# Design review of a minibinder against a Burkholderiaceae RES domain-containing protein

The binder covers a broad surface of its target, a RES domain-containing protein from Burkholderiaceae: exposed strand edges, a largely hydrophobic helical patch and several arginine-bearing loops. Its 90 residues meet this surface with two helices, several strands and a long C-terminal loop. All structures here are computer models, and the effects on binding are predicted from them rather than measured.

Target sequence: MVPDRVTRAYRFGPPGALIAPDGAMPFWWLYLAFDPDTTVWEARFCQNDLTRPGTFYIDQGAERDGLIATLRFPRPLRLWNLNSDASSKLGIADMLSSPDHEWCQWFGVRLHDAIGLCANASRPDGIVYPSRRHRGRAAIILSSAALESMRAEVRQEHMRFVDHDAYGRLAGDPLLVLPPLASDVPPR

Starting binder sequence: VIIEDPSVEEFFEAFFDEVEALGLEDPDDILEFLFEFLARNFEMGQVTPSDSPDGDGLELFFLLLRDPDDPDVLRLRPFDGDDDDVVVEF

Here is the predicted structure of the unmutated complex.
């Protein structure tokens, strides 16, 4: 099911200062990837094991309850590409990938405003940005406005993560290890 | 993903030419100007996926978790998020 709305902001905002006391947000983004492997890394269905460099593990909750959702759009998306030399030339490449989301959240406000100024026929649906967790790949944010304009025509399917080929590729990887023991993980 | 749009390269070349002509040096000023420039010039900088000759659409992916306590509840698993408790509205 394509979300009707979300109740939390993420990397591209909106920042908390713009979220109403009742949780209403002026805009939101749907985070997507061009391939399921990128989603698995970006959304931490798997992650590097910091206690054993050069290895990774699969999240046990994801194995139990995880689904990979596929959206089929009725048309091509119009996306500003910030996964290119442009972000390096603008000096923002590191900030787009920062683990501290504050800058990205205000970037998202400006992006939302810029999209709103475009003529309808030329209005972008979102952006492509560098995946920080799946090196060499891209992620997408789709504006809530663009999603609403297509919602009736967007088709959604989902499959259990463990039944998907993406899981099979991870399960066969020689760098896969069992999740670390809680006692071995540094305190938060 | 194959992204081929020569106008994207021309777009950013024009942008940096204007940055230089205006003498902008502060990264924050340059970023503010980028959004004004994008809003003014979007038609030059757009990108589309290239593999649609057979497709009537584009496939994209995201992740969900089924709530272990209520199978009718799905949680959106965010990219790079701090938690996964966003409840997807049906």
């Amino acid at each position: 099911m394509v979300p009707d709305r979300v109740t939390r902001a993420y990397r591209f905002g909106p920042p908390g200062a713009l979220i109403a006391p009742d949780g209403a947000m002026p805009f939101w983004w749907l985070y997507l990837a061009f391939d399921p492997d990128t989603t698995v890394w970006e959304a931490r269905f798997c992650q590097n094991d910091l206690t054993r460099p050069g290895t990774f593990y699969i999240d046990q909750g994801a194995e139990r309850d995880g689904l990979i959702a596929t959206l089929r759009f009725p048309r091509p998306l119009r996306l500003w590409n910030l996964n290119s030399d442009a972000s390096s030339k603008l000096g923002i490449a590191d900030m787009l990938s920062s683990p501290d989301h504050e800058w990205c959240q205000w970037f998202g406000v400006r992006l939302h405003d810029a999209i709103g100024l475009c003529a309808n026929a030329s209005r972008p649906d979102g952006i492509v940005y560098p995946s920080r967790r799946h090196r060499g790949r891209a992620a997408i944010i789709l504006s809530s406005a663009a999603l609403e304009s297509m919602r009736a025509e967007v088709r959604q399917e989902h499959m259990r993560f463990v039944d998907h080929d993406a899981y099979g590729r991870l399960a066969g990887d020689p760098l896969l290890v069992l999740p670390p023991l809680a006692s071995d993980v540094p305190p938060r | 993903v194959i992204i081929e749009d020569p106008s994207v390269e021309e777009f950013f070349e024009a942008f940096f030419d204007e940055v230089e002509a205006l003498g902008l040096e502060d990264p924050d000023d340059i970023l503010e100007f980028l959004f004004e420039f994008l809003a003014r010039n979007f038609e030059m900088g757009q990108v589309t996926p290239s593999d649609s000759p057979d497709g009537d659409g584009l496939e994209l992916f995201f992740l969900l978790l089924r709530d272990p306590d209520d199978p009718d509840v799905l949680r959106l698993r965010p990219f790079d998020g701090d938690d996964d408790d966003v409840v997807v509205e049906f």

Each round edits the best design so far and is compared with it. Residues belong to the binder unless marked as the target's.

Round 1. Leu64 to Ser and Phe79 to Lys alter a strand residue lying against target Leu67 and Ala69, and a loop ring nestled among target Tyr31, Leu32, Ala33 and Thr39. The variant is predicted to bind worse and is dropped. It cannot be placed reliably on the target, so its contacts are unknown. Polar groups probably suit these hydrophobic sites poorly, though either edit could be responsible.

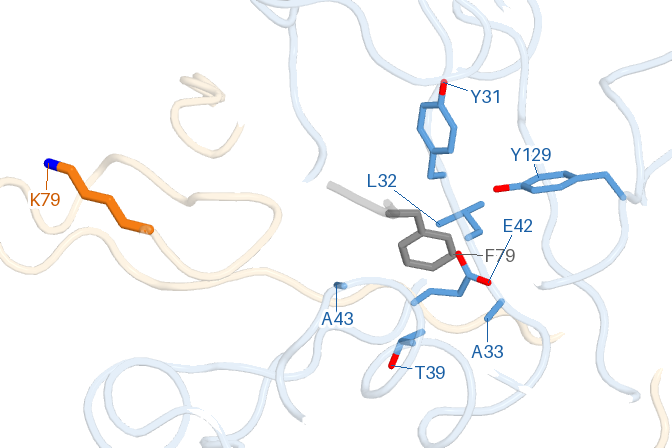
Phe79 to Lys, overlaid on the earlier pose near target Tyr31, Leu32 and Thr39, with the old side chain gray, the new one orange and target residues blue. The close-ups each come from a single predicted structure, whose polar contacts are dashed; the description keeps to bonds found in a majority of the models.

Round 2. Pro49 to Val changes a second-strand residue that has no lasting contact with the target. This edit is predicted to be advantageous and is kept. Val49 rests against target Phe34 and Leu79 and forms a backbone hydrogen bond with target Leu77, while Gly45 gains one with target Asn81. Proline lacks an amide hydrogen, so replacing it probably lets the strands pair more fully.

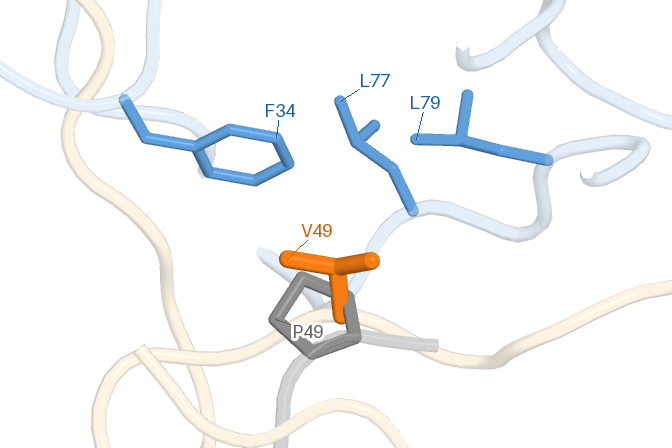
Pro49 to Val, beside target Phe34, Leu77 and Leu79.

Round 3. Phe61 to Arg replaces a third-strand ring touching target Phe34, Asp35, Pro36 and Thr70, and Asp80 to Glu lengthens a loop residue that only grazes the target. Predicted binding is about the same, and neither edit is kept. Arg61 covers less of the patch but hydrogen-bonds to the backbone of target Phe34, and Glu80 reaches target Tyr10. These gains may offset the lost ring.

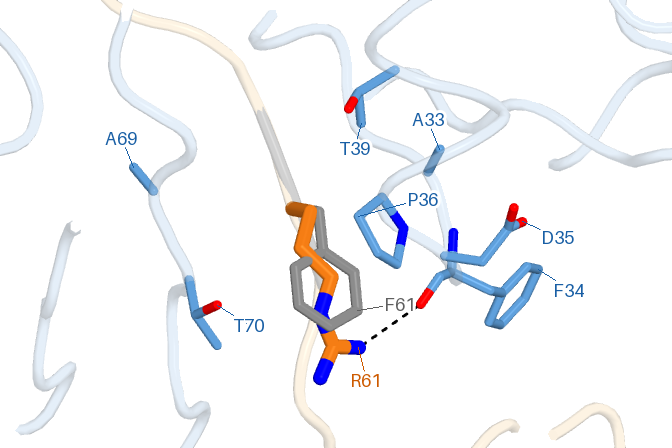
Phe61 to Arg, near target Phe34, Asp35 and Thr70.

Round 4. Leu38 to Phe enlarges a second-helix contact with target Trp80, while Leu64 to Ile reshapes the side chain on target Leu67 and Ala69. Both are predicted to be tolerated together, without a gain, and are set aside. Phe38 adds target Leu82, and Ile64 retains leucine's partners. Packing lost elsewhere along the binder's helices may cancel any benefit.

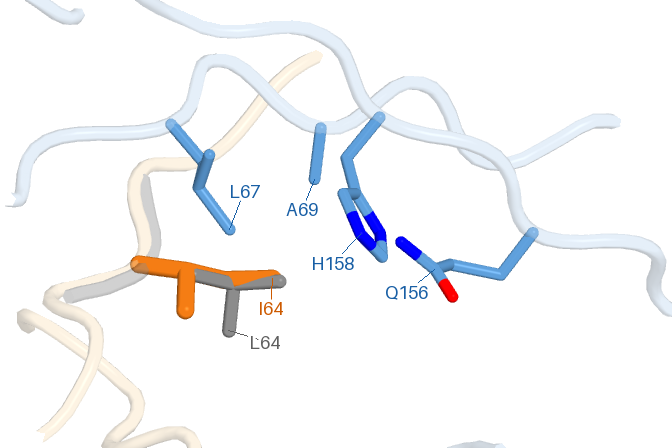
Leu64 to Ile, beside target Leu67 and Ala69.

Round 5. Val49 to Phe puts a ring where valine meets target Phe34 and Leu79, and Val87 to Ala trims a tail residue with no consistent partner. The prediction hardly moves, so both valines stay. Phe49 extends to target Val128, but Gly45, Gln46 and Val47 lose contacts, suggesting that the bulk is accommodated at its neighbours' expense.

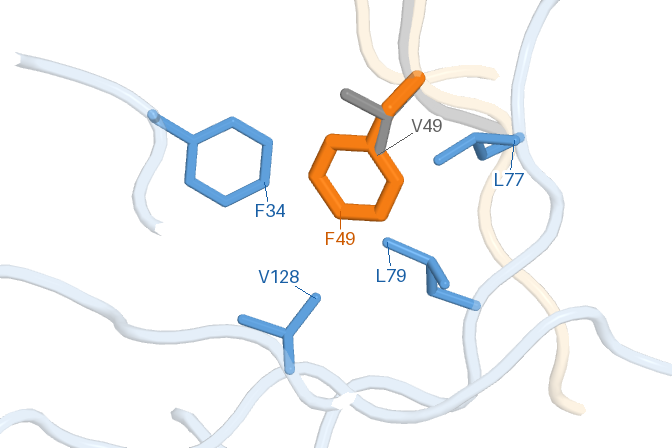
Val49 to Phe, among target Phe34, Leu79 and Val128.

Round 6. Phe42 to Pro changes a loop residue touching target Trp80, Cys118 and Pro124, and Leu65 to Val shortens a strand residue on target Phe45 and Asp65. The result is predicted to bind better, and both edits carry forward. Pro42 contacts target Cys118 and Ser122, and its backbone hydrogen-bonds to target Trp80. Val65 keeps the same partners. A compact residue may let the loop settle closer, but neither edit is tested alone.

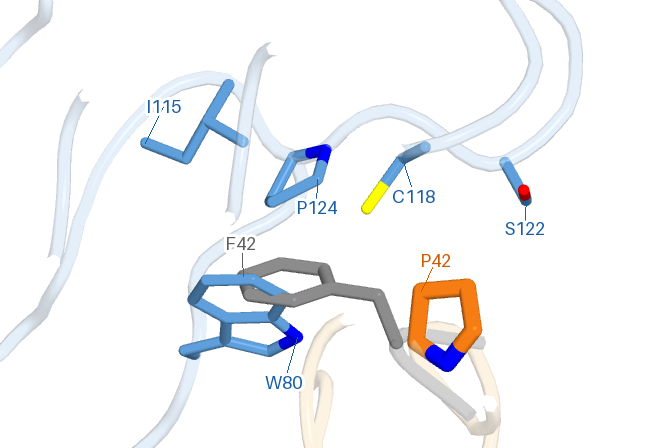
Phe42 to Pro, near target Trp80, Cys118 and Ser122.

Round 7. Val87 to Tyr enlarges a tail residue that brushes target Arg5 and Thr7. The edit is predicted to be neutral and is not adopted. Tyrosine finds no stable partner, so this side chain probably contributes little.

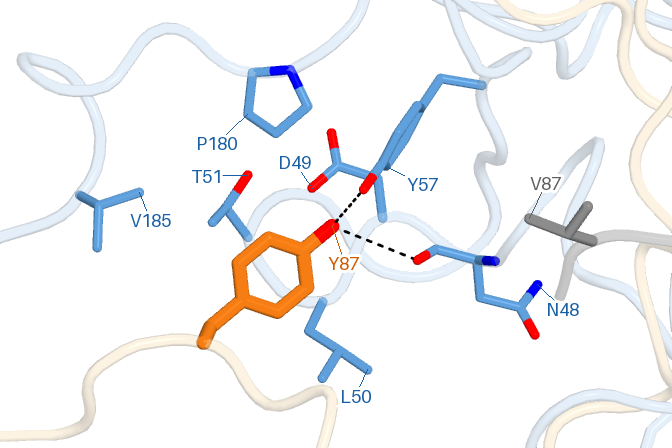
Val87 to Tyr, with the old binder overlaid on the new pose and target Asn48, Leu50 and Tyr57 drawn.

Round 8. Leu63 to Phe alters a third-strand residue set against target Thr39, Ala43, Phe45 and Ile68. With predicted binding essentially unchanged, leucine stays. The ring keeps those partners and adds target Val40 and Leu67, while Phe79 loses target Ala43. Leucine probably fills this site adequately already.

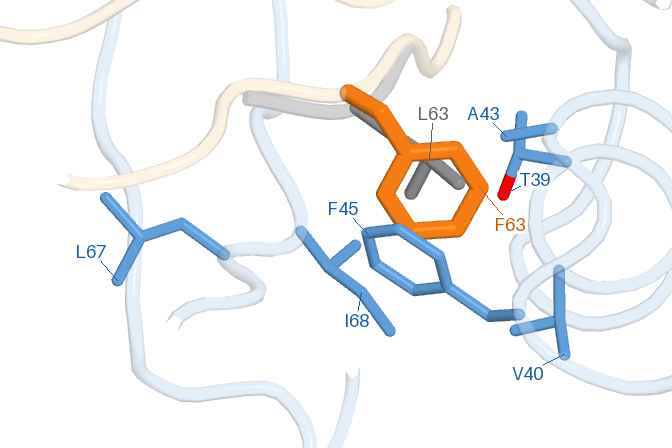
Leu63 to Phe, among target Thr39, Val40, Phe45 and Ile68.

Round 9. Val8 to Thr adds a hydroxyl where the first helix touches target Asn81, and Phe79 to Leu shrinks the loop residue against target Tyr31, Leu32, Ala33 and their neighbours. Together they are predicted to be advantageous, and both are kept. Thr8 hydrogen-bonds to target Asn81, while Leu79 holds most of its pocket but gives up target Ala43 and Ala139. The gain could reflect the polar match, an easier fit in the pocket, or both.

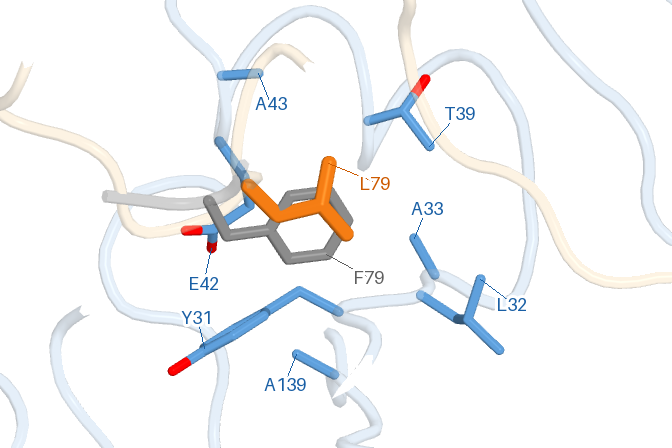
Phe79 to Leu, against target Tyr31, Leu32, Ala33 and Thr39.

Round 10. Phe15 to Trp enlarges a first-helix contact with target Leu90, and Leu64 to Ile changes a residue now touching target Leu67, Ala69 and His158. This pair is predicted to bind worse and is discarded. Trp15 reaches target Ile92 as Leu31 loses it, and Ile64 no longer meets target His158. Since Ile64 is tolerated in round 4, crowding by tryptophan is plausible, although the surrounding design differs.

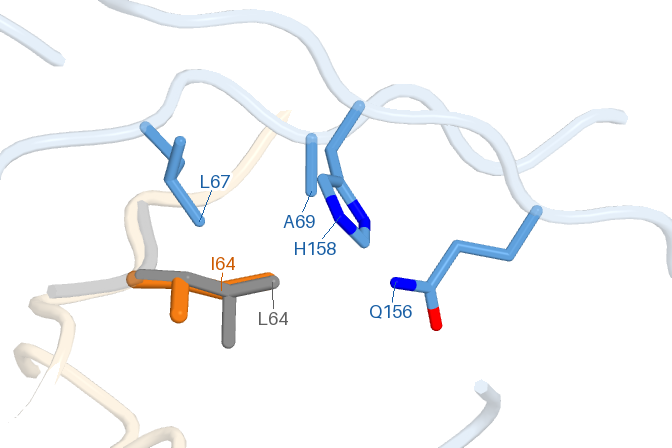
Leu64 to Ile, with target Leu67, Ala69 and His158.

Round 11. Leu58 to Met changes a strand residue lying on target Leu77, and Val88 to Gln replaces a tail contact with target Val6. No clear change in binding is predicted, and neither is retained. Met58 keeps the backbone bond to target Phe73 and adds target Phe34, whereas Gln88 has no settled contact. A gain on the strand may balance a loss in the tail.

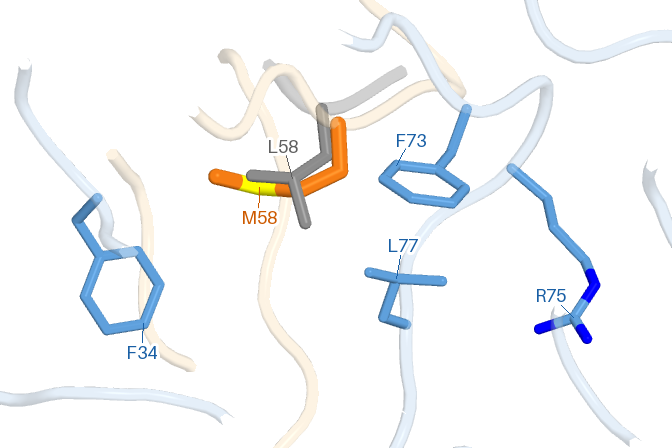
Leu58 to Met, near target Phe34, Phe73 and Leu77.

Round 12. Phe35 to His alters the second-helix ring on target Phe107, Arg110 and Leu111, and Pro42 to Leu enlarges the loop residue by target Trp80, Cys118 and Ser122. The combination is predicted to be damaging and is dropped. His35 loses target Leu111. Leu42 touches more surface but forfeits the backbone bond to target Trp80. Either that loss or histidine's polarity in a hydrophobic patch could be the cause.

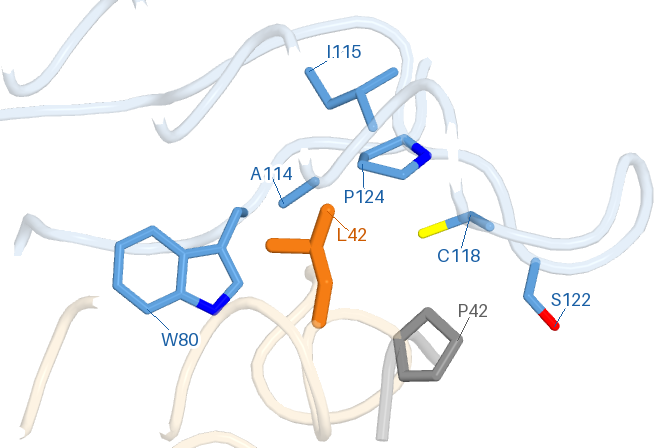
Pro42 to Leu, among target Trp80, Ile115, Cys118 and Pro124.

Round 13. Leu38 to Phe and Val88 to Tyr place rings at positions touching target Trp80 and Val6, respectively. They are predicted to be tolerated, leaving the best design so far unchanged. Phe38 again adds target Leu82, and Tyr88 spreads onto target Pro3, Trp28 and Leu30. Losses elsewhere, including Asp83's salt bridge to target Arg8, may offset the extra packing.

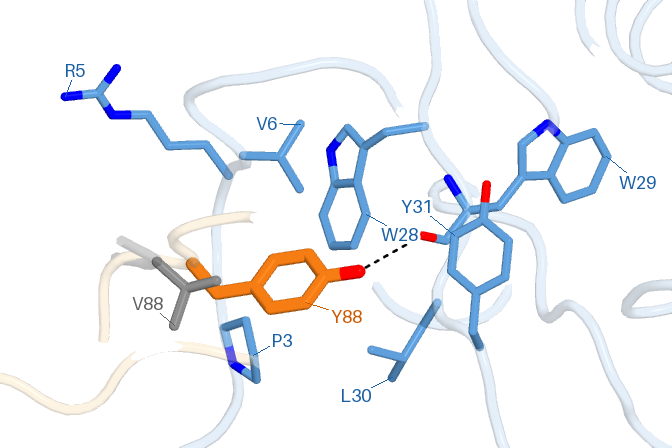
Val88 to Tyr, beside target Pro3, Val6, Trp28 and Leu30.

Round 14. Glu43 to Tyr replaces a loop residue that hydrogen-bonds to target Ser122. The design is predicted to bind worse, so glutamate remains. Tyr43 lies against target Arg78 instead, and that contact apparently does not make up for removing a well-placed polar, charged group.

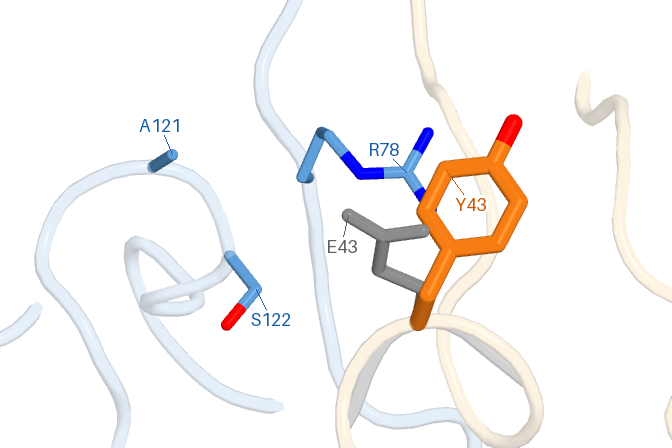
Glu43 to Tyr, near target Arg78, Ala121 and Ser122.

Round 15. Pro42 to Ala changes the loop residue bonded to target Trp80, and Phe62 to Leu reduces a strand residue touching target Pro3, Leu32, Ala69, Leu71 and Gln156. Predicted binding holds level, and the edits are not taken up. Ala42 preserves the backbone bond, which fits a preference for compact residues here. Leu62 retains target Leu32, Ala69 and Leu71, probably the important part of its site.

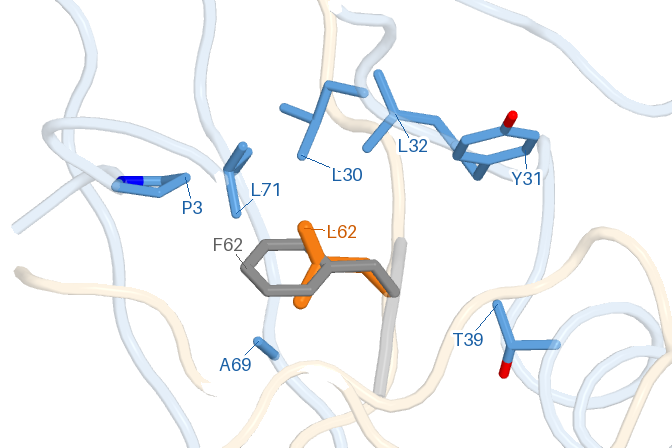
Phe62 to Leu, against target Leu32, Ala69 and Leu71.

Round 16. Leu31 to Asp puts a charge where the second helix meets target Ile92 and Trp103, and Val47 to Phe enlarges a strand residue beside target Asn81. This variant is predicted to bind far worse and is rejected. Asp31 makes only glancing contact, while Phe47 keeps its backbone bond and adds packing with target Leu79 and Val128. A carboxylate facing hydrophobic surface is the likelier cause, though strain from the ring cannot be excluded.

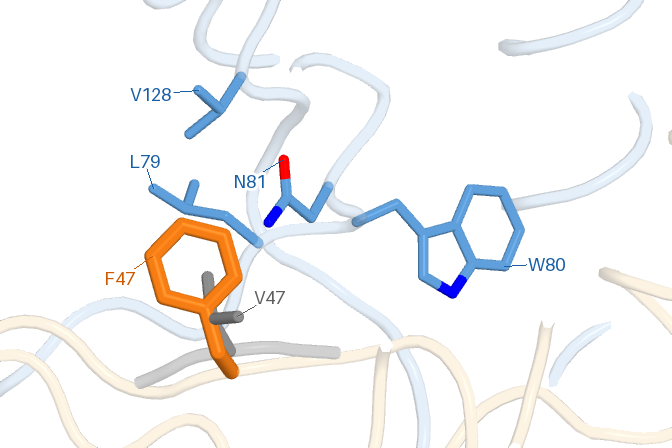
Val47 to Phe, near target Leu79, Asn81 and Val128.

Round 17. Phe35 to Met swaps the ring on target Phe107, Arg110 and Leu111 for a flexible chain, and Arg66 to Tyr changes a strand residue whose backbone pairs with target Asp65. The predicted effect is neutral, and neither carries forward. Met35 keeps the ring's partners, and Tyr66 adds packing with target Asp65, Leu67 and Arg160. Taken with round 12, this suggests that hydrophobicity matters more than aromaticity at position 35.

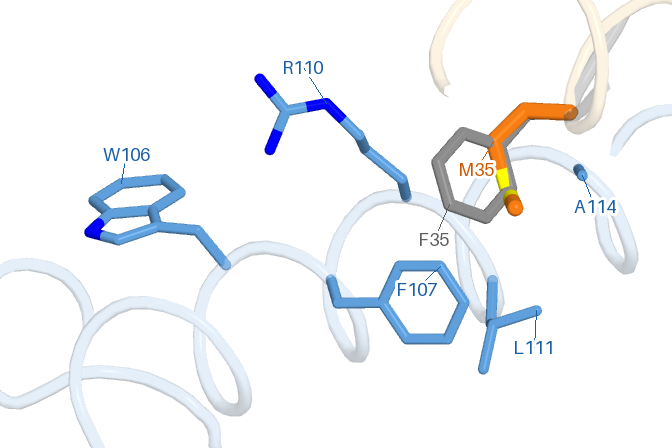
Phe35 to Met, against target Phe107, Arg110 and Leu111.

Round 18. Leu31 to Phe enlarges the helix contact with target Ile92 and Trp103, and Leu64 to Ser shortens the strand residue on target Leu67, Ala69 and His158. The pair is predicted to be damaging and is not kept. Phe31 retains its partners. Ser64 keeps its backbone bond and hydrogen-bonds to target His158 but loses its hydrophobic packing. That loss is the likely reason, consistent with round 1, although serine is never tested alone.

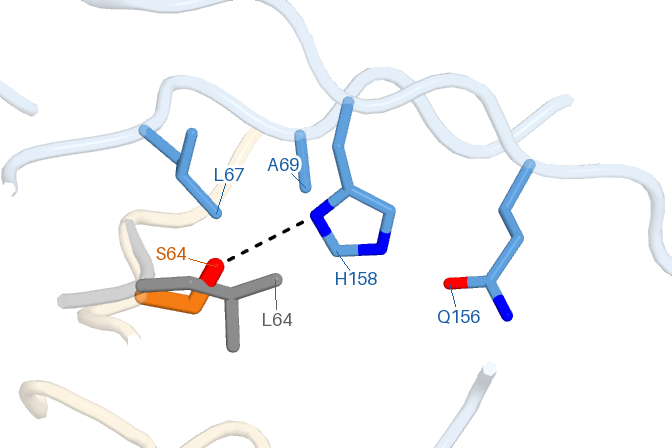
Leu64 to Ser, beside target Leu67, Ala69 and His158.

The best design overall comes from round 9 and is predicted to bind far better than the start, with a confidently modelled interface. It carries Val8 to Thr, Phe42 to Pro, Pro49 to Val, Leu65 to Val and Phe79 to Leu.

Final binder sequence: VIIEDPSTEEFFEAFFDEVEALGLEDPDDILEFLFEFLARNPEMGQVTVSDSPDGDGLELFFLLVRDPDDPDVLRLRPLDGDDDDVVVEF

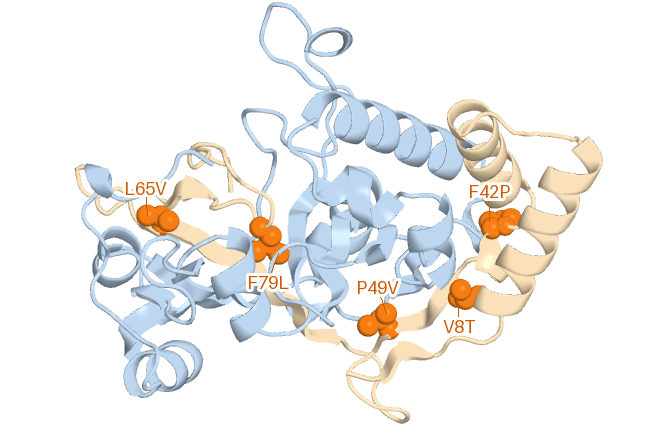
The whole final complex, with the target pale blue, the binder pale orange and side chains that differ from the start as orange spheres.

The predictions favor a binder that pairs its backbone with the target's strand edges. Binder positions 45 to 49 run along target Leu77 to Asn81, and positions 58 to 66 along target Asp65 to Phe73. Hydrophobic side chains at 49, 60 and 62 to 64 support this pairing, with valine sufficient at 49. Nonpolar residues at 31 and 35 suit the target's helical patch, and leucine suffices at 79. The models also favor a compact residue at 42, glutamate at 43 and possibly threonine at 8.

The clearest things to avoid, each isolated by a single edit, are proline at 49 and tyrosine at 43. Paired edits argue less directly against polar or charged residues at 31, 35, 64 and 79, and against extra bulk at 15 and 42. Variants with larger rings at 38, 49, 63 or 88 touch more of the target at those sites without a predicted gain, so the predictions favor intact backbone bonds and well-fitted side chains over added size.